Researcher: The target is a bacterial putative toxin-antitoxin system toxin component of the PIN family.

Target sequence: MKIIFDTNILISAALKGGKPKSAISLVIASSRFVWIASDVIIQEYKEVLNRPKLKLPATTKQEWLEMIDLAVKLIDVSITVDFPRDRKDAKFLVCAIASNADYLVTGDRDFEEILDLGVTQVVTVSQFLELIEDK

Starting antibody Fv, heavy (HC) and light (LC) chains each numbered sequentially: VH: EVQLVQSGAEVKKPGESLKISCKGSGYSFTKSGIGWVRQMPGKGLEWMGYIFIGLSFIRYSEKFKVQVTISADKSISTAYLQWSSLKASDTAMYYCARTYRKEGRGLALDVWGQGTLVTVSS VL: DIVMTQTPLSLSVTPGQPASISCRSSQSLSENKKYSFLHWYLQKPGQSPQLLIYEGSKRFSGVPDRFSGSGSGTDFTLKISRVEAEDVGVYYCMQDLNTYLTFGQGTKVEIK

This is the structural model for those sequences.
């Protein structure tokens, strides 16, 4: 299954741990999942992790940067998708459509208007964890 | 050369605590996981649990989750398996093994330690 | 809890003859046509296990081409085209479909 994480999930995992860290860790640790991202999403992950305002310990930041390089599969999104180019979440929607992602995992706030993303389901971290926990 | 080197054989009594180690070298320890596998005398392989080092993410087999503790020390590239109170039935060979990771997939155990024999007897 | 069942549990083979080991799972281990969450290991006498075949059919580095893996769904097979003396030991299948791994019971291969 192909999983896209909203940048906020990554930042919450790095700062607070908890369910966001558990979700990312499960995706990395399980062979049935692939953490995917486009180049612009990977650039955003790295840019936000490097923001001085986060006050991440240098070792924590470096570990997450190395984890992104190791675990994230790059997706080519040179295809044309009919979204407004200035839309702040467009990069995640484009990646989901181009890759036929199974899940787009976002914070407790959903995208305000969910367009037809084909097979992709937009889920919260809690919803994602409930869907993938094996009994 | 990628290697996992385990601590030496242990002879213990029931009720004693024990912590055995698995030291990785020749690769980036924090970019992979370490699984622990038990083999009782004359028996097959049993997966006990797994730690993904970089995020300290731990999974236990249901059978072992209350019997052992899995941990790691990133600063010395070492994973641990620990009992608070050993039983005679814990007598076994214990292996650590590295997870194989390619293009964001795979948990195949590609590099194995030499094993640590634990003998628990009165 | 995915149960892995190997057959046979013991196999005696004349040197130079083929050997075949079956592994069945309680759940499908295939995802699309691309991925099989099944791996094969050999434990030679007195040694640690070693990876032979990963993802159902891919030979690990340094594994001779006389070893091959096949199958899909719930049924998988390891074949040795011509058994050699160094191939003796216990063969295990293992699944990693989820975060819980399970091994088969093992198949002991001996030379007649």
């Amino acid at each position: 299954m192909k999983i896209i994480f909203d940048t906020n999930i990554l930042i919450s995992a790095a700062l607070k741990g908890g369910k966001p860290k558990s979700a990312i860790s499960l995706v990395i640790a399980s062979s049935r999942f692939v953490w995917i991202a486009s180049d612009v999403i990977i650039q955003e992950y790295k840019e936000v992790l490097n923001r001085p305002k986060l006050k991440l310990p240098a070792t924590t930041k470096q570990e997450w940067l190395e984890m992104i390089d190791l675990a994230v599969k790059l997706i080519d999104v040179s295809i044309t998708v009919d979204f407004p180019r200035d839309r702040k979440d467009a990069k995640f929607l484009v990646c989901a459509i181009a890759s036929n992602a199974d899940y787009l995992v976002t914070g407790d706030r959903d995208f305000e208007e969910i367009l037809d993303l084909g097979v992709t389901q937009v889920v919260t971290v809690s919803q994602f964890l409930e869907l993938i926990e094996d009994k | 050369e990628v290697q996992l080197v385990q601590s030496g054989a242990e002879v213990k009594k029931p009720g004693e605590s024990l912590k055995i180690s698995c030291k990785g070298s020749g690769y980036s320890f924090t970019k992979s996981g370490i699984g622990w596998v038990r083999q009782m005398p004359g028996k097959g392989l049993e997966w006990m649990g797994y730690i993904f080092i970089g995020l300290s993410f731990i999974r236990y087999s249901e059978k072992f989750k209350v019997q052992v503790t899995i941990s790691a020390d990133k600063s010395i590239s070492t994973a641990y398996l620990q009992w608070s109170s050993l039983k005679a039935s814990d007598t076994a060979m214990y292996y650590c093994a590295r997870t194989y990771r390619k293009e964001g997939r795979g948990l195949a155990l590609d590099v194995w330690g030499q094993g640590t024999l634990v003998t628990v007897s009165s | 809890d995915i149960v892995m069942t190997q057959t046979p549990l013991s196999l005696s083979v004349t040197p130079g003859q083929p050997a075949s080991i079956s592994c069945r799972s309680s759940q499908s281990l295939s995802e699309n046509k691309k991925y099989s969450f099944l791996h094969w290991y050999l434990q030679k006498p007195g040694q640690s296990p070693q990876l032979l075949i990963y993802e159902g059919s891919k030979r690990f580095s340094g594994v001779p081409d006389r070893f091959s893996g096949s199958g899909s769904g719930t049924d998988f097979t390891l074949k040795i085209s011509r058994v050699e003396a160094e191939d003796v030991g216990v063969y295990y299948c293992m699944q990693d479909l989820n975060t819980y791994l399970t091994f088969g019971q093992g198949t002991k291969v001996e030379i007649k």

Modeller: Every structure and binding outcome here is computed rather than measured.

Researcher: Does LC T99Q do anything to binding at all?

Modeller: Yes, it is predicted to weaken it, so the starting design remains the baseline. LC Thr99 in CDR-L3 rests against target Leu26 and Ser30. The longer glutamine may fit poorly, but the variant has no reliable pose to confirm that.

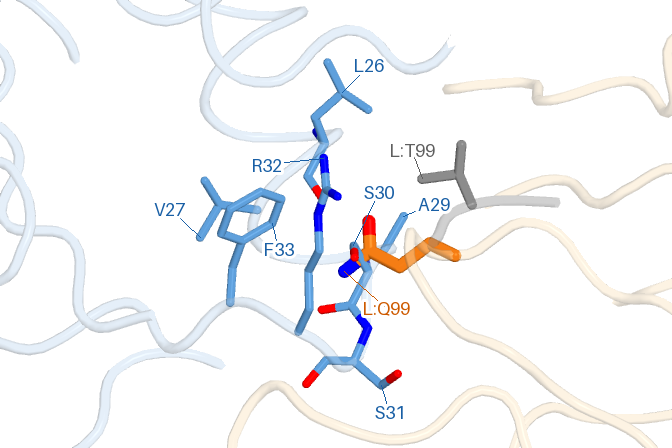
LC T99Q on the earlier pose near target Leu26 and Ser30, with the old side chain gray, the new orange and target residues blue. Here and below, any dashes link polar atoms that lie close in one sampled model; a bond that most other predictions lack is treated as absent in the text.

Researcher: True or false: HC L55V/F57R changes binding very little.

Modeller: False; predicted binding deteriorates. In CDR-H2, HC Leu55 contacts target Trp64 and Met67 and hydrogen-bonds through its backbone to target Lys21, while HC Phe57 covers target Ser25, Leu26 and Ala29. The variant cannot be placed confidently. Poorer hydrophobic packing is plausible, from either replacement.

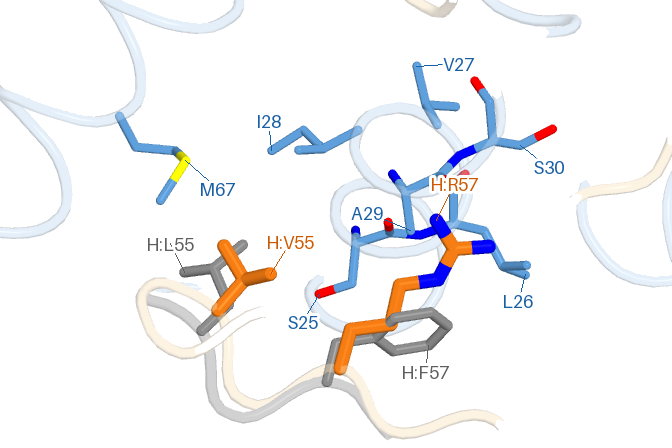
HC L55V/F57R on the earlier pose, near target Ser25, Leu26, Ala29 and Met67.

Researcher: Briefly, what is the expected effect of HC Y50R/G54R?

Modeller: Essentially none, so the baseline stays. In CDR-H2, Arg50 hydrogen-bonds to the backbone of target Ala29, where tyrosine packed. HC Gly54 only grazes the target, whereas arginine adds a salt bridge to target Glu66 and packing against Met67. HC Phe52 meanwhile leaves target Ile28 and Met67 for Ala29, perhaps offsetting those gains.

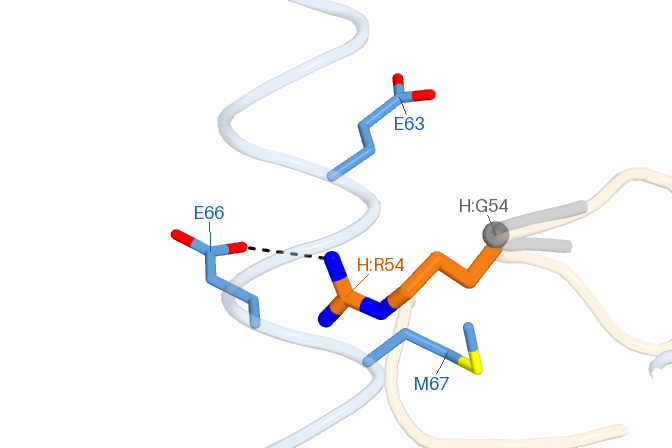
HC G54R beside target Glu63, Glu66 and Met67.

Researcher: Does HC Y50I/L55K bring stronger binding than the baseline?

Modeller: No, modelled binding weakens. HC Tyr50 lies against target Ala29 and HC Leu55 against target Trp64 and Met67; the new contacts are uncertain. A charged lysine probably suits that nonpolar patch badly, though this trial doesn't separate the replacements.

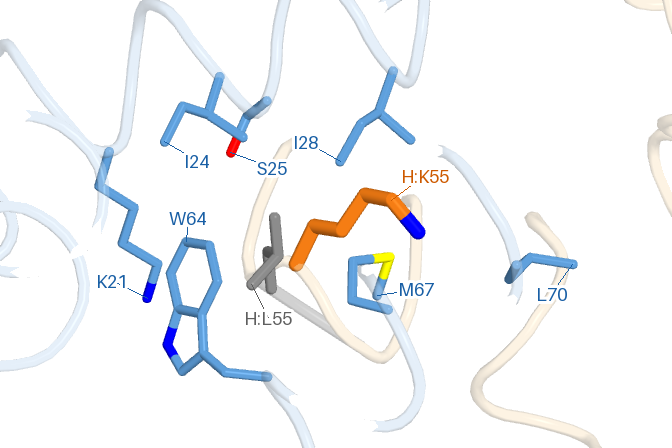
HC L55K on the earlier pose, near target Lys21, Trp64 and Met67.

Researcher: Rate HC L55S as a modification.

Modeller: Most likely harmful, by the prediction. No dependable pose emerges, but a small polar serine presumably cannot cover target Trp64 and Met67 as leucine does. Here position 55 alone is responsible.

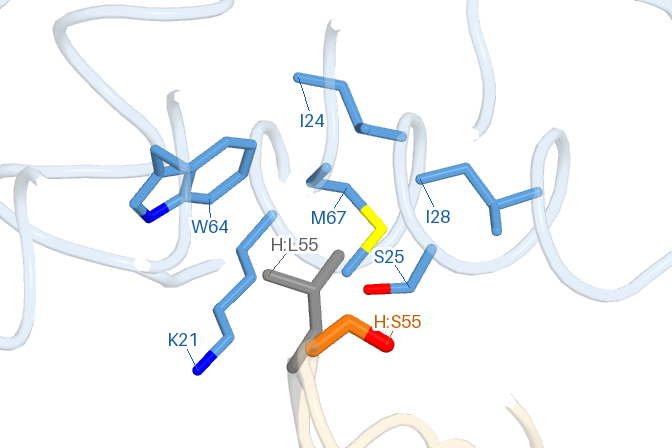
HC L55S on the earlier pose, near target Ile28, Trp64 and Met67.

Researcher: Does HC Y50V/R105S with LC L97E do anything to binding?

Modeller: Not really; it is predicted to be neutral and isn't kept. HC Val50 loses target Ala29. In CDR-H3, Ser105 gives up arginine's hydrogen bond to the target Ser31 backbone and its packing against Val34. LC position 97 stays marginal, and the pose shifts. The lost contacts therefore look dispensable, at least in this combination.

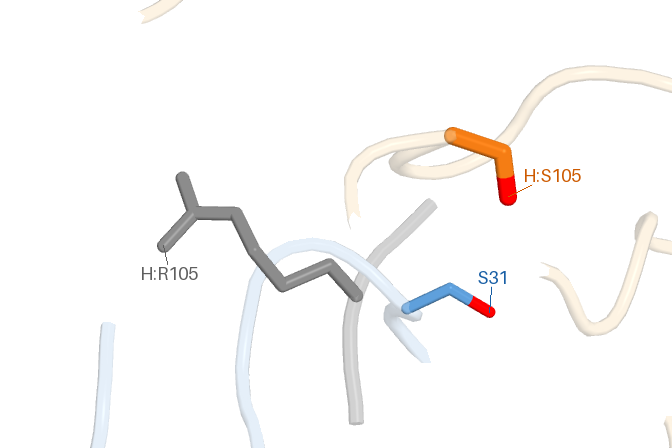
HC R105S near target Ser31, with the old binder laid onto the new pose.

Researcher: True or false: HC L55A with LC F37T makes little difference.

Modeller: False; computed binding worsens, with no trustworthy pose. LC Phe37 in CDR-L1 lies against target Ser31 and Arg32, and HC Leu55 against target Trp64 and Met67. Both side chains shrink, so either patch could lose packing.

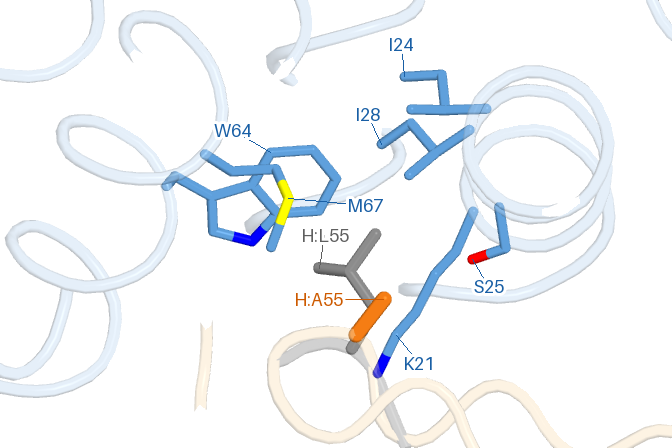
HC L55A on the earlier pose, near target Trp64 and Met67.

Researcher: What should I expect from HC F52A/R105I with LC F37R?

Modeller: It is expected to diminish binding. In the baseline, HC Phe52 meets target Ile28 and Met67, HC Arg105 meets target Ser31 and Val34, and LC Phe37 meets target Ser31 and Arg32. The new arrangement is unresolved. Removing two aromatic rings may hurt, as may putting arginine beside target Arg32.

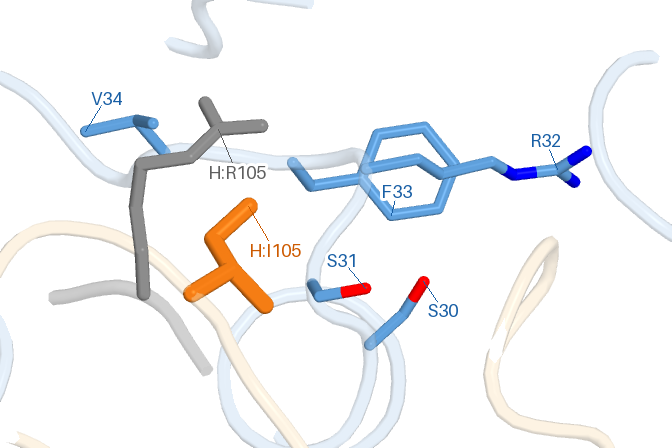
HC R105I on the earlier pose, near target Ser31, Arg32 and Val34.

Researcher: Does HC R101Q give stronger binding than the baseline?

Modeller: Yes, stronger binding is predicted, and this becomes the baseline. HC Arg101 in CDR-H3 packs against target Ile28 and hydrogen-bonds to its backbone; glutamine only brushes target Ile28, Ala29 and Leu70. HC Phe57 gains target Ser22, while HC Arg105 loses its bond to target Ser31. These contacts don't readily explain the gain.

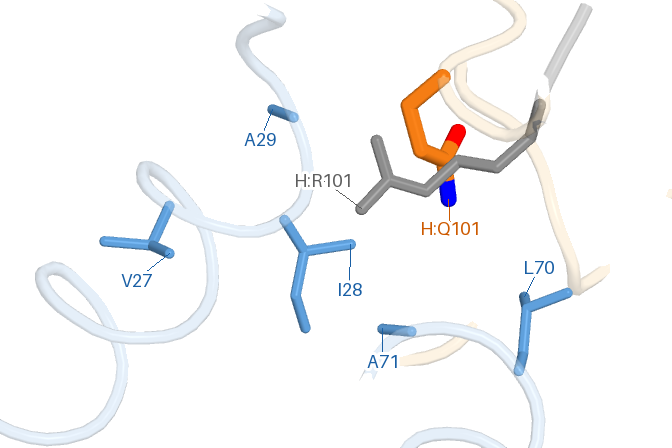
HC R101Q near target Ile28, Ala29 and Leu70.

Researcher: How would you rate LC Y35E/T99I?

Modeller: Most likely neutral in the model, so it isn't carried forward. In CDR-L1, Glu35 loses tyrosine's faint contact with target Ser31. LC Ile99 keeps threonine's contact with target Leu26 and adds Ala29 and Ser30. A branched nonpolar side chain seems tolerated there, though the pair brings no net gain.

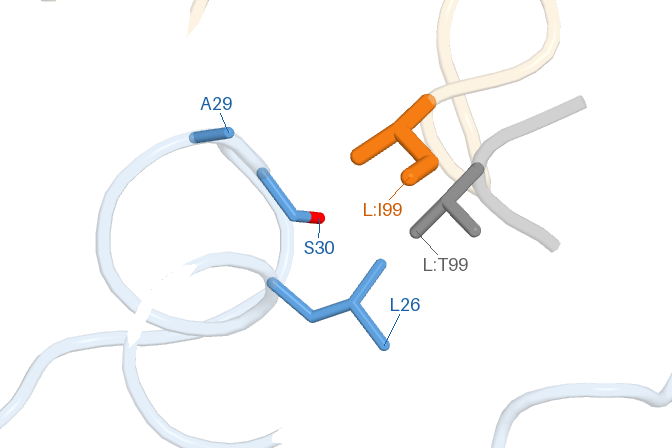
LC T99I beside target Leu26, Ala29 and Ser30.

Researcher: Does HC L55F/G104S affect binding at all?

Modeller: Yes, it greatly weakens predicted binding, leaving no credible pose. Phenylalanine may be too bulky for leucine's place against target Trp64 and Met67. HC Gly104 only skims target Ser31, but replacing it could constrain CDR-H3, so either may be responsible.

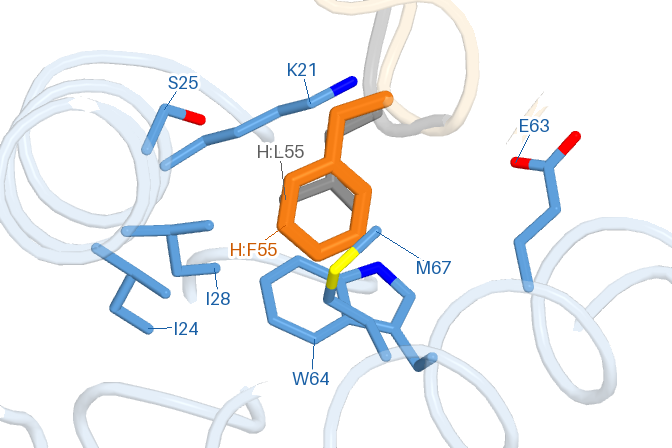
HC L55F near target Ile28, Trp64 and Met67.

Researcher: True or false: LC Y35R changes binding very little.

Modeller: True, as modelled, and the baseline stays. Arginine turns a glancing contact with target Ser31 into a hydrogen bond to its backbone. That bond may only just repay the cost of displacing water and ordering a flexible side chain.

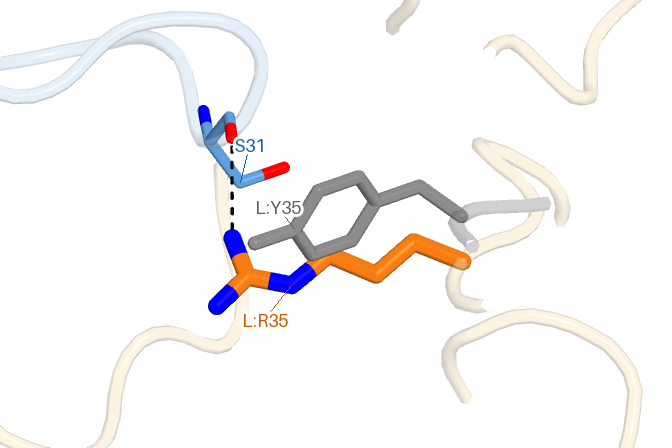
LC Y35R near target Ser31, with the old binder laid onto the new pose.

Researcher: In short, what is the expected effect of HC F52L/K102I?

Modeller: It is expected to enhance binding greatly, and both replacements enter the baseline. HC Phe52 by now contacts only target Ala29; leucine also reaches Ser25. In CDR-H3, Lys102 hardly meets target Leu70, whereas isoleucine packs against both Met67 and Leu70. HC Tyr100 also gains target Ile28 and Ala29. A better nonpolar fit across these helices is the likely reason, though neither replacement is tested alone.

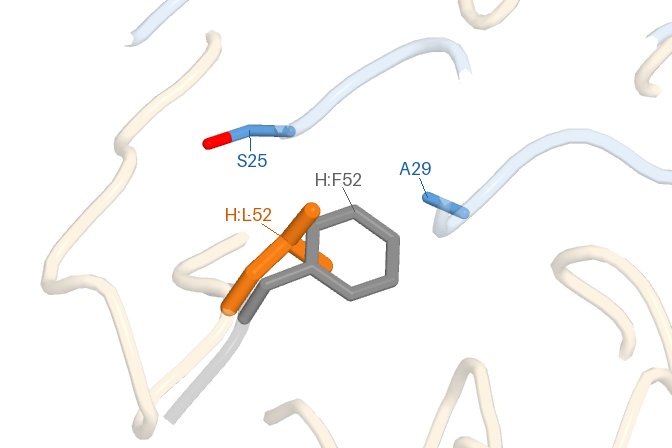
HC F52L beside target Ser25 and Ala29.

Researcher: Does HC L55I bring about stronger binding?

Modeller: No, computed binding weakens. Isoleucine keeps the backbone bond to target Lys21 and the packing against Ser25, Trp64 and Met67. HC Leu52 loses target Ser25, while contacts appear elsewhere, so the cause is unclear. Branching nearer the backbone may suit this site less well.

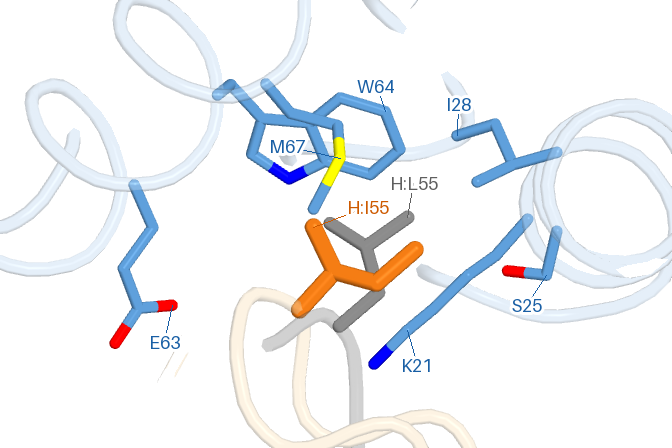
HC L55I among target Lys21, Ser25, Trp64 and Met67.

Researcher: Rate HC G33A/Q101K with LC Y35R.

Modeller: Most likely beneficial, by the prediction, and all three join the baseline. Neither HC position had a steady contact. Now Ala33 in CDR-H1 rests on target Ala29, and HC Lys101 hydrogen-bonds to the backbone of target Val27, Ile28, Ser30 and Phe33. Lysine's positive tip plausibly suits the carbonyls exposed where that helix ends. LC Arg35 only skirts target Ser31, where tyrosine packed. The pose shifts, with HC Tyr100 losing target Ile28 and Ala29, and HC Ile102 losing target Leu70. The credit belongs to the set.

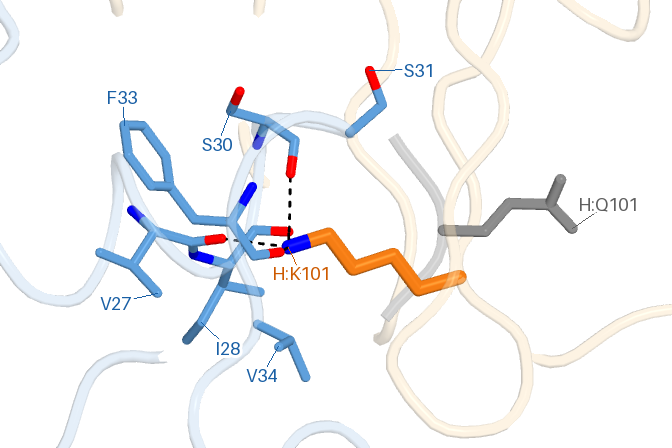
HC Q101K near target Val27, Ile28, Ser30 and Phe33, with the old binder laid onto the new pose.

Researcher: Does LC L97E alone do anything to binding?

Modeller: Yes, it is predicted to weaken it. LC Leu97 in CDR-L3 now packs against target Arg32 and bonds to it through its backbone. Glutamate substitutes a salt bridge, and hydrogen bonds to target Leu70 and Asp134 disappear elsewhere. The bridge apparently doesn't compensate. In the earlier neutral combination, this leucine had little contact to lose.

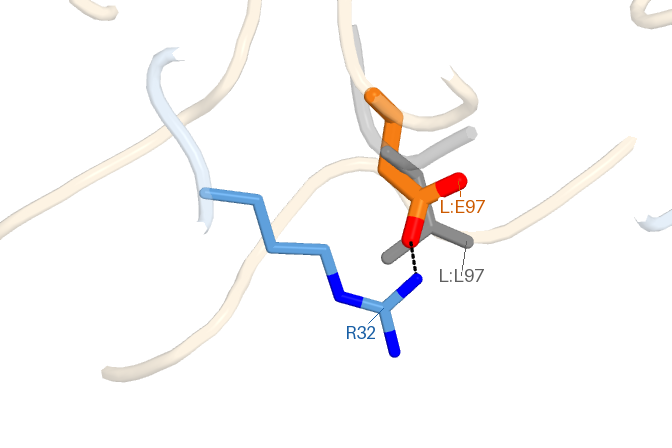
LC L97E beside target Arg32.

Researcher: True or false: HC L55W/A108N with LC E31Q changes binding very little.

Modeller: False; predicted binding deteriorates sharply. HC Trp55 adds target Ile24, Ser25 and Ile28 to leucine's contacts but loses the backbone bond to target Lys21. In CDR-L1, Gln31 forfeits glutamate's salt bridge with target Arg32 and its packing against Met1. HC position 108 scarcely reaches target Ser31 either way. The lost polar contacts may outweigh the added packing, but no single cause is isolated.

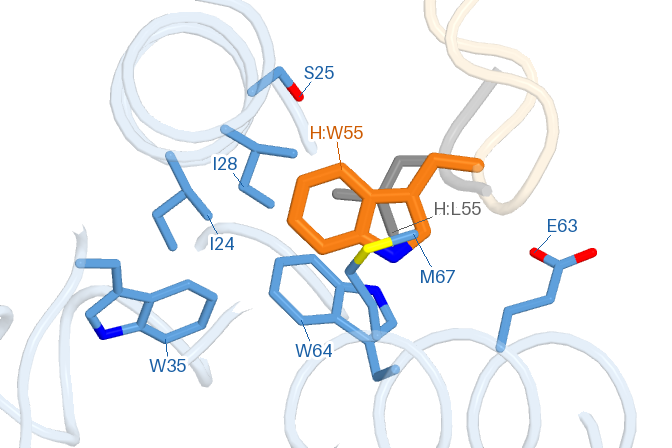
HC L55W among target Ile24, Ser25, Ile28, Trp64 and Met67.

Researcher: Which design ranks best overall?

Modeller: The one carrying HC G33A/F52L/R101K/K102I and LC Y35R. It has a confidently modelled interface and is predicted to bind far better than the start.

Its sequence: VH: EVQLVQSGAEVKKPGESLKISCKGSGYSFTKSAIGWVRQMPGKGLEWMGYILIGLSFIRYSEKFKVQVTISADKSISTAYLQWSSLKASDTAMYYCARTYKIEGRGLALDVWGQGTLVTVSS VL: DIVMTQTPLSLSVTPGQPASISCRSSQSLSENKKRSFLHWYLQKPGQSPQLLIYEGSKRFSGVPDRFSGSGSGTDFTLKISRVEAEDVGVYYCMQDLNTYLTFGQGTKVEIK

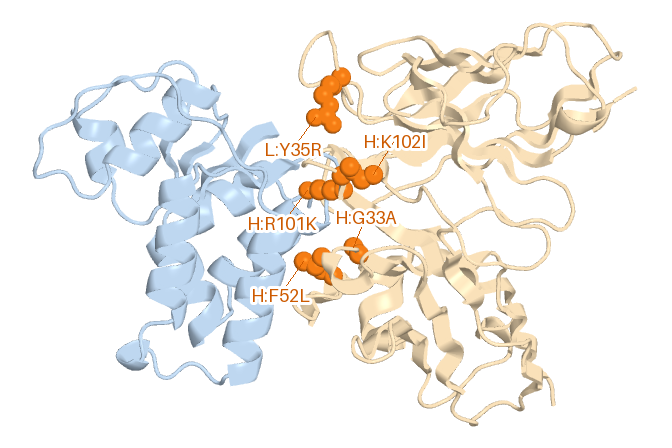
The final complex, with the target pale blue, the binder pale orange and side chains that differ from the start as orange spheres.

Researcher: What does this target want from a binder?

Modeller: The predictions favor well-fitted nonpolar side chains against the target helices, around Ser25, Leu26, Ile28, Ala29, Trp64 and Met67. HC Ala33, Leu52, Leu55 and Phe57 supply them. HC Ile102 arrives with Leu52 in the largest gain, although its own share is unknown.

Around that patch, the favored design offers HC Lys101 to the target backbone at the helix end. It forms salt bridges from HC Arg59, HC Lys74 and LC Glu31 to target Glu133, Glu63 and Arg32, respectively. LC Phe37 and Leu97 pack against target Arg32, and LC Thr99 against target Leu26.

The predictions argue most consistently for keeping HC Leu55: every variant replacing it fares worse, including serine or isoleucine alone. They also disfavor glutamine at LC 99, and glutamate at LC 97 once leucine there engages the target. HC 50, HC 105 and LC 35 appear more tolerant, and an extra hydrogen bond or salt bridge does not by itself ensure better predicted binding.